# Editing a minibinder against an E2/UBC family protein

The target is an E2/UBC family protein from Solirubrobacterales, possibly just one domain of it: MSDVLTDRDRLYLESKGFAFEAVIEANMICVVIKSFALPAGYEPERSDLLLRLPLQFPDVPPDMFWMDPPVRYAGGVVPPATDLLERYVGRQWQRWSRHFGMSTWRPGVDELRSYLRLIKATLERERPANAA

The starting binder, our first template, is: MSEEERRLIRRQIRANIIAFSIYLANYLRLVEEYRREKRRGGEKARYLARILRDMRREFRRYEREFLRELRRLLRELRR

Predicted starting complex, target first:
């Protein structure tokens, strides 16, 4: 059920048209955003995105994110630190061990939309550059 | 510095400590899994060793950032 999210975060996801589920598992709020669009340069074009939010969210930022099916750079290249699979909410997920720095998260200001922006920015930054 | 500003700095310190603690707990969990798999002689131990090498580098970077930010915030509280 999606009732475990704050009204602000739920409304944000709904306003963007995301299909999502949220449940508590092992003292984390697990949010599955279905069919999350990936930038050009990744395969597949869409994958489900799992976020694991601390119970103290949004004061405490989440860490890392997870994808199912696994996401690779175009040409089948495995991105760095993404070759660990972990089981959450009855599914196997590709872990993306990305850490966004403590100086960037502001308790009382940042929220779920902030974290999704960080993920999108990371995916844009890491996408393979075309050879000249 | 106002009392509201001090309160926000303390809130940031608490959030940073909790975030670092969660990261550390995850790292130690994998170290314990590695140790168990190594004792069993399983192929999974080699896989975990590769993962932990990368995580150790990331952990050291994250730890440095945590300590740097903690020192900065403590200095701000003394102003």
């Amino acid at each position: 059920m999606s009732d475990v999210l704050t009204d602000r975060d739920r409304l944000y996801l709904e306003s963007k048209g995301f299909a999502f589920e949220a449940v508590i598992e092992a003292n984390m709020i697990c949010v599955v955003i279905k069919s999350f669009a990936l930038p050009a340069g990744y395969e597949p074009e869409r994958s489900d995105l799992l976020l694991r939010l601390p119970l103290q969210f949004p004061d405490v930022p989440p860490d890392m994110f997870w994808m199912d099916p696994p996401v690779r750079y175009a040409g089948g290249v495995v991105p760095p630190a993404t070759d660990l699979l972990e089981r959450y909410v009855g599914r196997q997920w590709q872990r993306w061990s990305r850490h966004f720095g403590m100086s960037t998260w502001r308790p009382g200001v940042d929220e779920l939309r902030s974290y999704l922006r960080l993920i999108k920015a990371t995916l844009e930054r890491e996408r393979p550059a075309n050879a000249a | 510095m106002s009392e509201e500003e001090r309160r926000l700095i303390r809130r940031q310190i608490r959030a940073n400590i909790i975030a670092f603690s969660i990261y550390l707990a995850n790292y130690l969990r994998l170290v314990e899994e590695y140790r168990r798999e190594k004792r069993r002689g399983g192929e999974k131990a080699r896989y975990l060793a590769r993962i932990l090498r990368d995580m150790r580098r990331e952990f050291r970077r994250y730890e440095r950032e945590f300590l740097r930010e903690l020192r900065r915030l403590l200095r701000e509280l003394r102003r």

All structures and binding changes here are computed predictions, not measurements.

1. The predicted effect of N16L+A19L is much weaker binding. Both positions lie in the binder's first helix. L16 rests on the target's M102 as N16 does, while L19 presses against target P61 and M102, where the small alanine only grazes V60 and P61. Meanwhile, binder Q12 loses its hydrogen bond to the backbone of target W105. The extra bulk may disturb the fit of this loop.

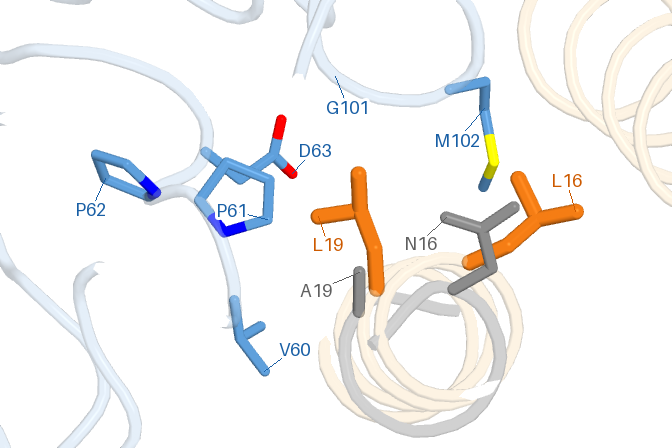
N16L+A19L near target V60, P61 and M102, with old side chains in gray, new ones in orange and target residues in blue. Each close-up shows one of several predicted models, with close polar atoms joined by dashes; the description keeps to bonds found in a majority of the models.

2. Introduced into the template, N26Q+E58M produces a predicted loss in binding. Position 26 goes from no stable contact to brushing the target's M28. On the second helix, M58 still lies against target H99 but gives up the glutamate's hydrogen bond to it. Binder R29 also loses its salt bridge to target E86, and either missing polar contact could contribute.

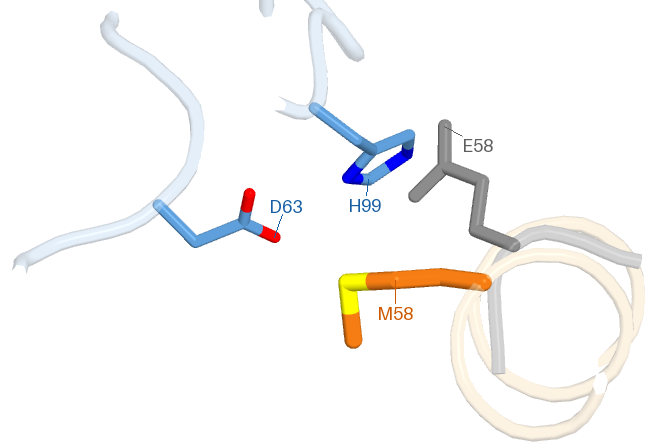
E58M beside target D63 and H99, with the old binder laid onto the new pose.

3. The R11Y+L30I candidate is predicted to perform far worse than the template. Binder R11 forms a salt bridge with target D59 and leans on P107, whereas L30 only skims target L84 and R95. The candidate has no reliable docked position, so its new contacts are unknown. Losing the charge opposite D59 is a plausible cause.

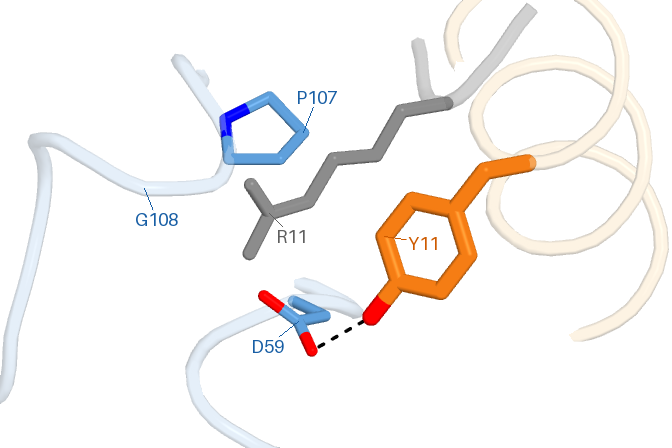
R11Y with target D59, P107 and G108.

4. R11Q+Y23L is expected to impair binding severely, again with no trustworthy placement on the target. Glutamine is polar but cannot form the salt bridge to target D59, and leucine replaces the binder ring that rests on target H99. The two effects cannot be separated.

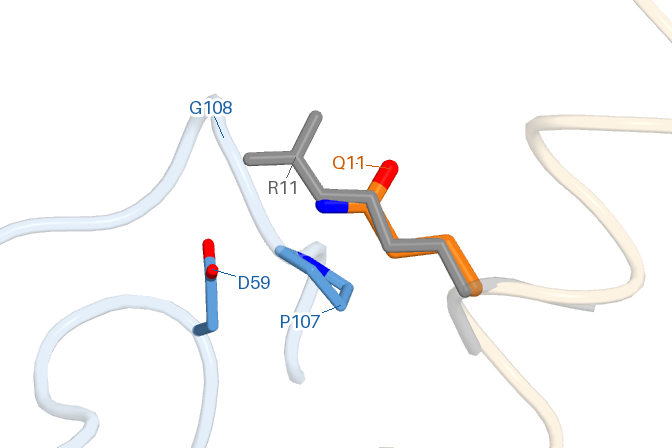
R11Q with target D59, P107 and G108.

5. With L8Y+Q12K, the binder is predicted to bind more tightly. L8 makes no lasting contact, but Y8 reaches the target's P107, and aromatic rings often sit well against proline. K12 keeps the glutamine's contact with P107 and its hydrogen bond to the target's W105 backbone, and adds another to the M102 backbone. Lysine's long, positively tipped side chain suits exposed carbonyls. Either edit or both may be responsible, and the pair joins the template.

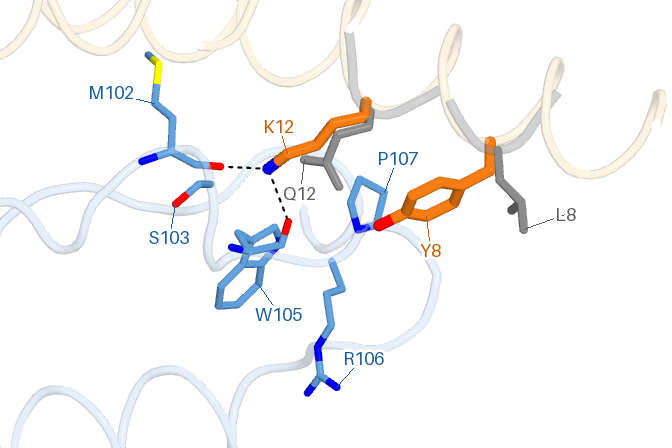
L8Y+Q12K with target M102, S103, W105, R106 and P107.

6. N16D+L48V is expected to leave binding about the same. D16 lies on the target's M102 just as the similarly sized asparagine does, and V48 loses a faint touch on target L84. Other contacts reshuffle: binder E58 gains a salt bridge with target R95, while binder R29 loses its bridge with E86. These changes may cancel, and the template stays.

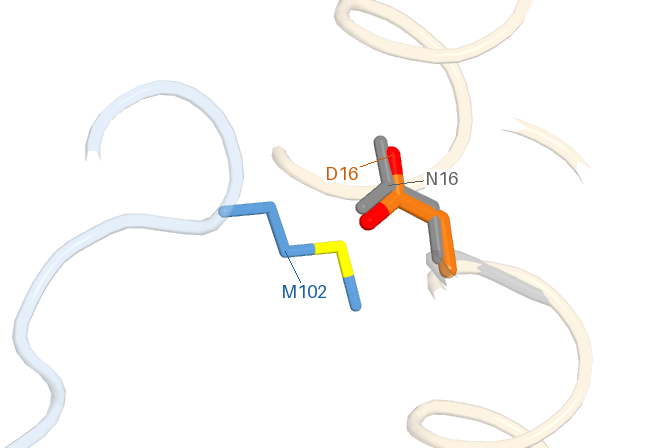
N16D beside target M102.

7. Introducing E65Q+F66L brings a predicted drop in binding. In the template, both of these second-helix residues rest on the target's M102, and E65 also touches G101 and hydrogen-bonds to the M102 backbone. Their replacements hardly reach M102. Binder K12 loses both backbone hydrogen bonds too, suggesting that the two helices hold this loop together.

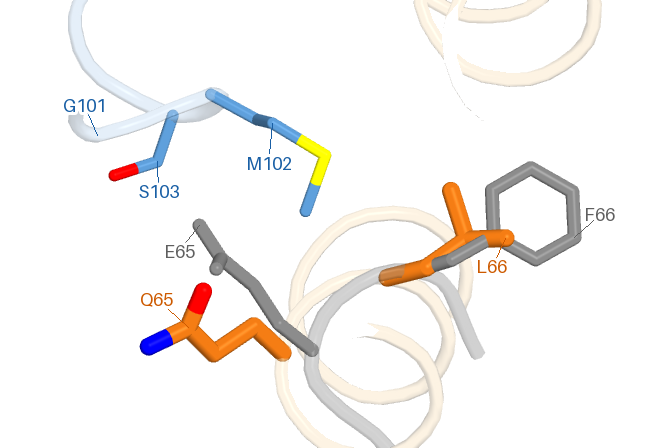
E65Q+F66L with target G101, M102 and S103.

8. Against the target, R11I+E69Y is modelled as doing far worse than the template, and it finds no dependable binding position. Isoleucine offers target D59 neither a charge nor a hydrogen bond. Tyrosine puts a large ring where binder E69 meets target S103, which may add to the trouble.

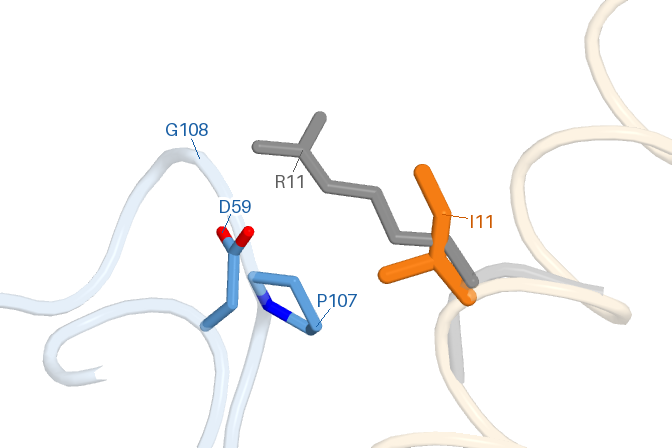
R11I with target D59, P107 and G108.

9. R11H+I51S appears to impair predicted binding. H11 trades the salt bridge with target D59 for a hydrogen bond and no longer rests on P107, which binder Y8 also leaves. Where I51 only brushes target D83 and L84, S51 contacts L84 and hydrogen-bonds to R95, but binder Y47 loses its bond to the D83 backbone. The shorter, mostly neutral histidine seems only a partial substitute for arginine.

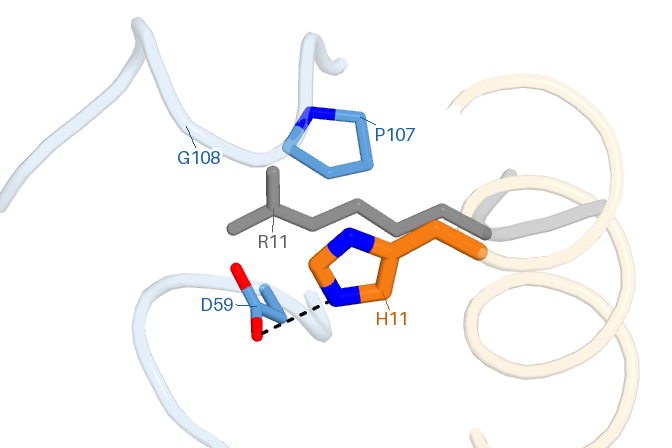
R11H with target D59, P107 and G108.

10. With N26K+E65R, the binder is expected to bind far less tightly and cannot be placed with confidence. N26 has only a glancing contact with target M64, so it has little to lose directly. Arginine at 65 reverses the charge of a side chain that bonds to the target's M102 backbone, probably by accepting a hydrogen bond, which arginine cannot do.

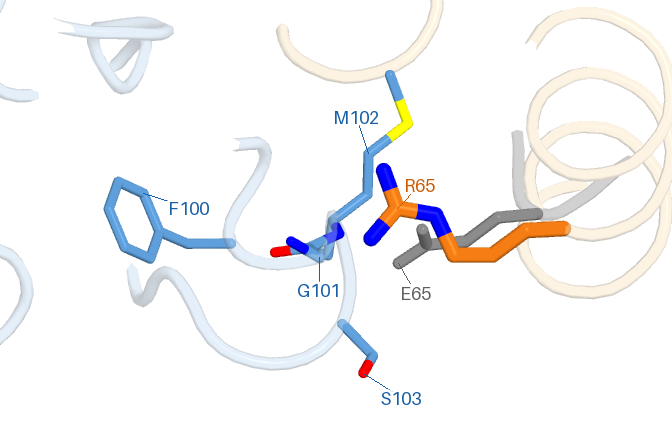
E65R near target F100, G101, M102 and S103, with the candidate laid onto the template's pose.

11. The computed result of A15I+E65W is much weaker binding, and no convincing complex emerges. Binder A15 already sits against target V60, so a branched isoleucine may not fit. Tryptophan replaces the carboxylate at the target's G101 and M102 with a bulky ring system. Either could unseat the binder.

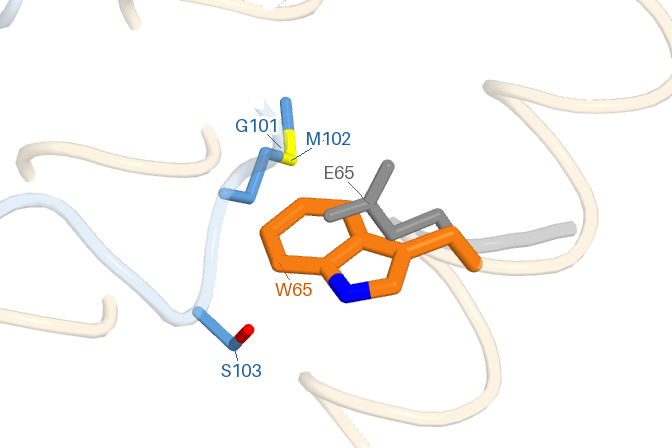
E65W near target G101, M102 and S103, with the candidate laid onto the template's pose.

12. Put into the template, F20G+E58D produces a large predicted loss. Binder F20 lies against the target's M102, and glycine gives up that contact while probably loosening the helix. E58 only skims target A81, S97 and H99 in this template, and D58 skims just H99. Binder E65 also lets go of M102, so reduced support for that methionine is a reasonable explanation.

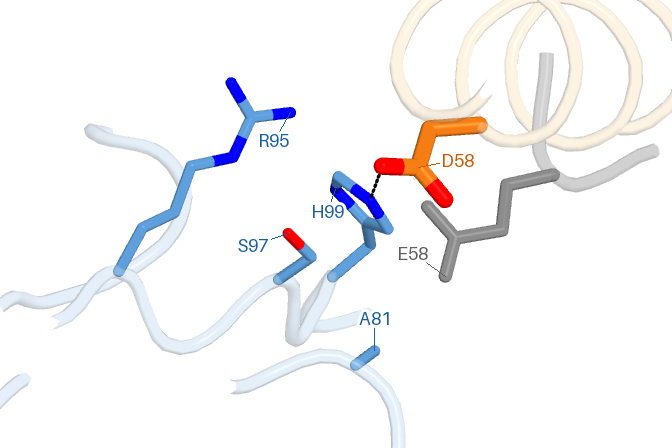
E58D with target A81, R95, S97 and H99.

13. The N16F+A19I candidate is predicted to fare far worse than the template, with no reliable docking arrangement. N16 and A19 already touch the target's M102 and P61, respectively. As with the leucine pair in candidate 1, enlarging both may crowd a surface that is already filled.

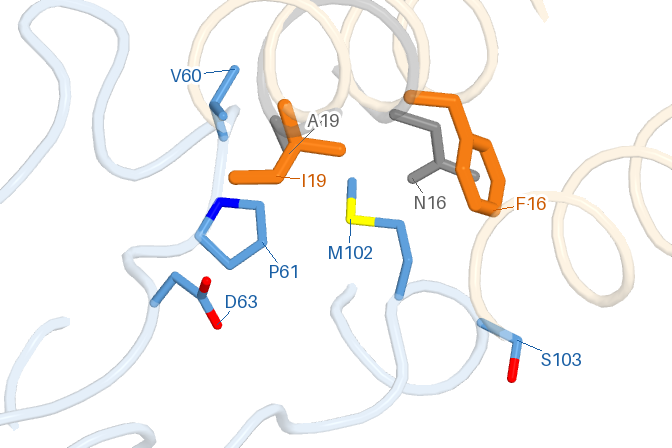
N16F+A19I with target V60, P61, D63, M102 and S103.

14. M55N+Y62K is expected to improve binding. On the second helix, M55 simply rests against the target's R95, whereas N55 hydrogen-bonds to it, a natural match for arginine's donor groups. Position 62 switches from target M102 to H99, against which lysine can lay its flexible chain. Binder I22 also gains contact with target M28, and R29 a hydrogen bond to target Y88. Neither edit is tested alone, and both are carried into the template.

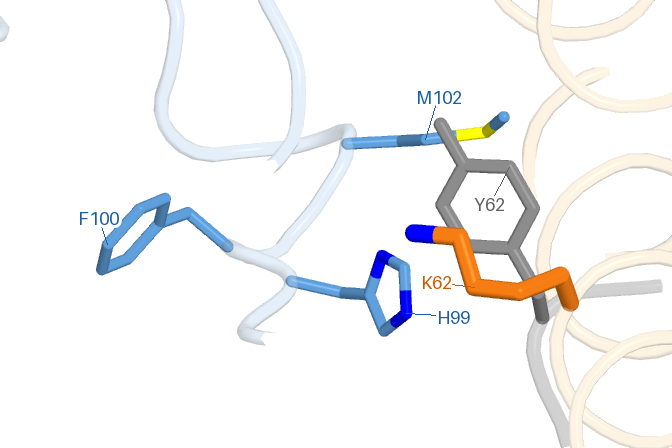
Y62K with target H99, F100 and M102.

15. With A19F+D54I, predicted binding is far weaker. Position 54 makes no stable target contact before or after. F19 spreads across target V60, P61, D63 and M102, where alanine rests on P61. Although binder Y8 gains a hydrogen bond to the target's P107 backbone, K12 loses both of its backbone bonds and E65 no longer lies against M102. The ring may gain its contacts at its neighbors' expense.

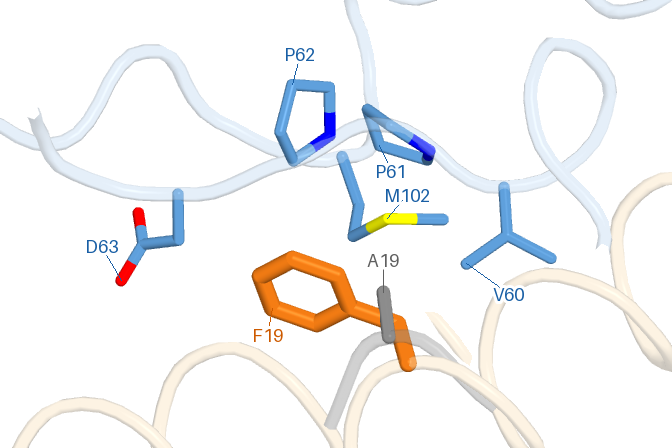
A19F with target V60, P61, P62, D63 and M102.

16. A19F+N26E is predicted to make binding neither stronger nor weaker, so the template stands. F19 covers the same four target residues, and binder K12 again loses its backbone bonds. E26, however, forms a salt bridge with target R52, which N26 only grazes. That bridge may offset a cost of F19, or D54I may have harmed candidate 15 in a way its contacts do not reveal.

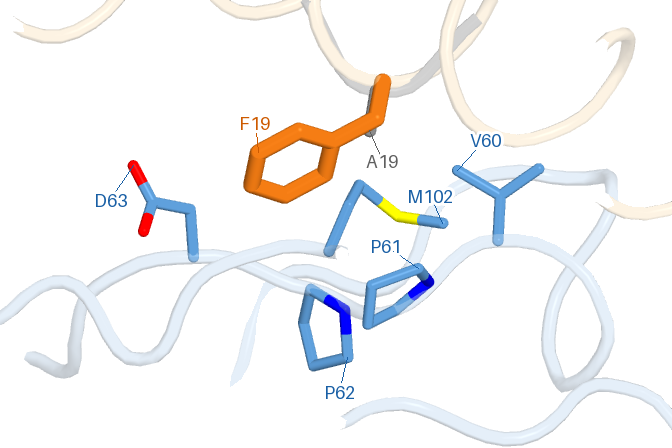
A19F, from the candidate that also carries N26E, with target V60, P61, P62, D63 and M102.

The best design is candidate 14, which carries L8Y+Q12K+M55N+Y62K and is predicted to bind far better than the starting binder. Its sequence is: MSEEERRYIRRKIRANIIAFSIYLANYLRLVEEYRREKRRGGEKARYLARILRDNRREFRRKEREFLRELRRLLRELRR

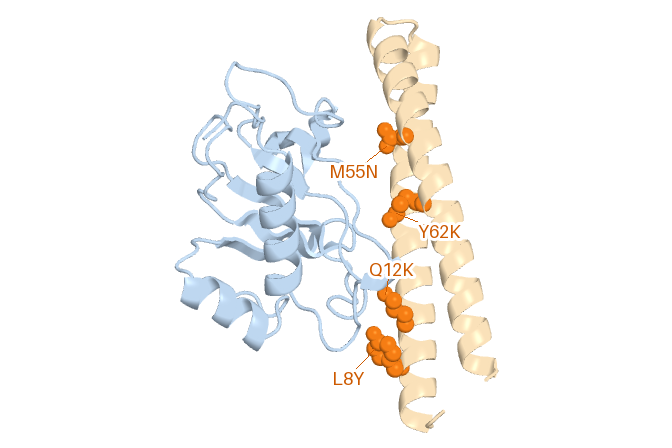
The final complex, with the target in pale blue, the binder in pale orange and side chains that differ from the start as orange spheres.

The predictions favor a binder that holds the target's H99 to P107 stretch with both helices, though paired edits make each position's role an inference. On the first helix, that means an aromatic ring at 8 against target P107, arginine at 11 for target D59, and lysine at 12 for the M102 and W105 backbone. On the second, glutamate at 65 and phenylalanine at 66 meet target M102, while E58 and K62 address H99.

Elsewhere, the favored design lays binder I18 and I22 over target V60, P54 and M28. It also offers polar partners where they fit: N55 for target R95, R29 for target Y88, and Y47 and R50 for target D83.

The predictions argue against replacing binder R11 or E65, or stripping the side chain from F20, since every candidate that does so loses ground. They also favor keeping 15, 16 and 19 compact. No candidate with added bulk there beats its template, even when the larger side chain touches more of the target.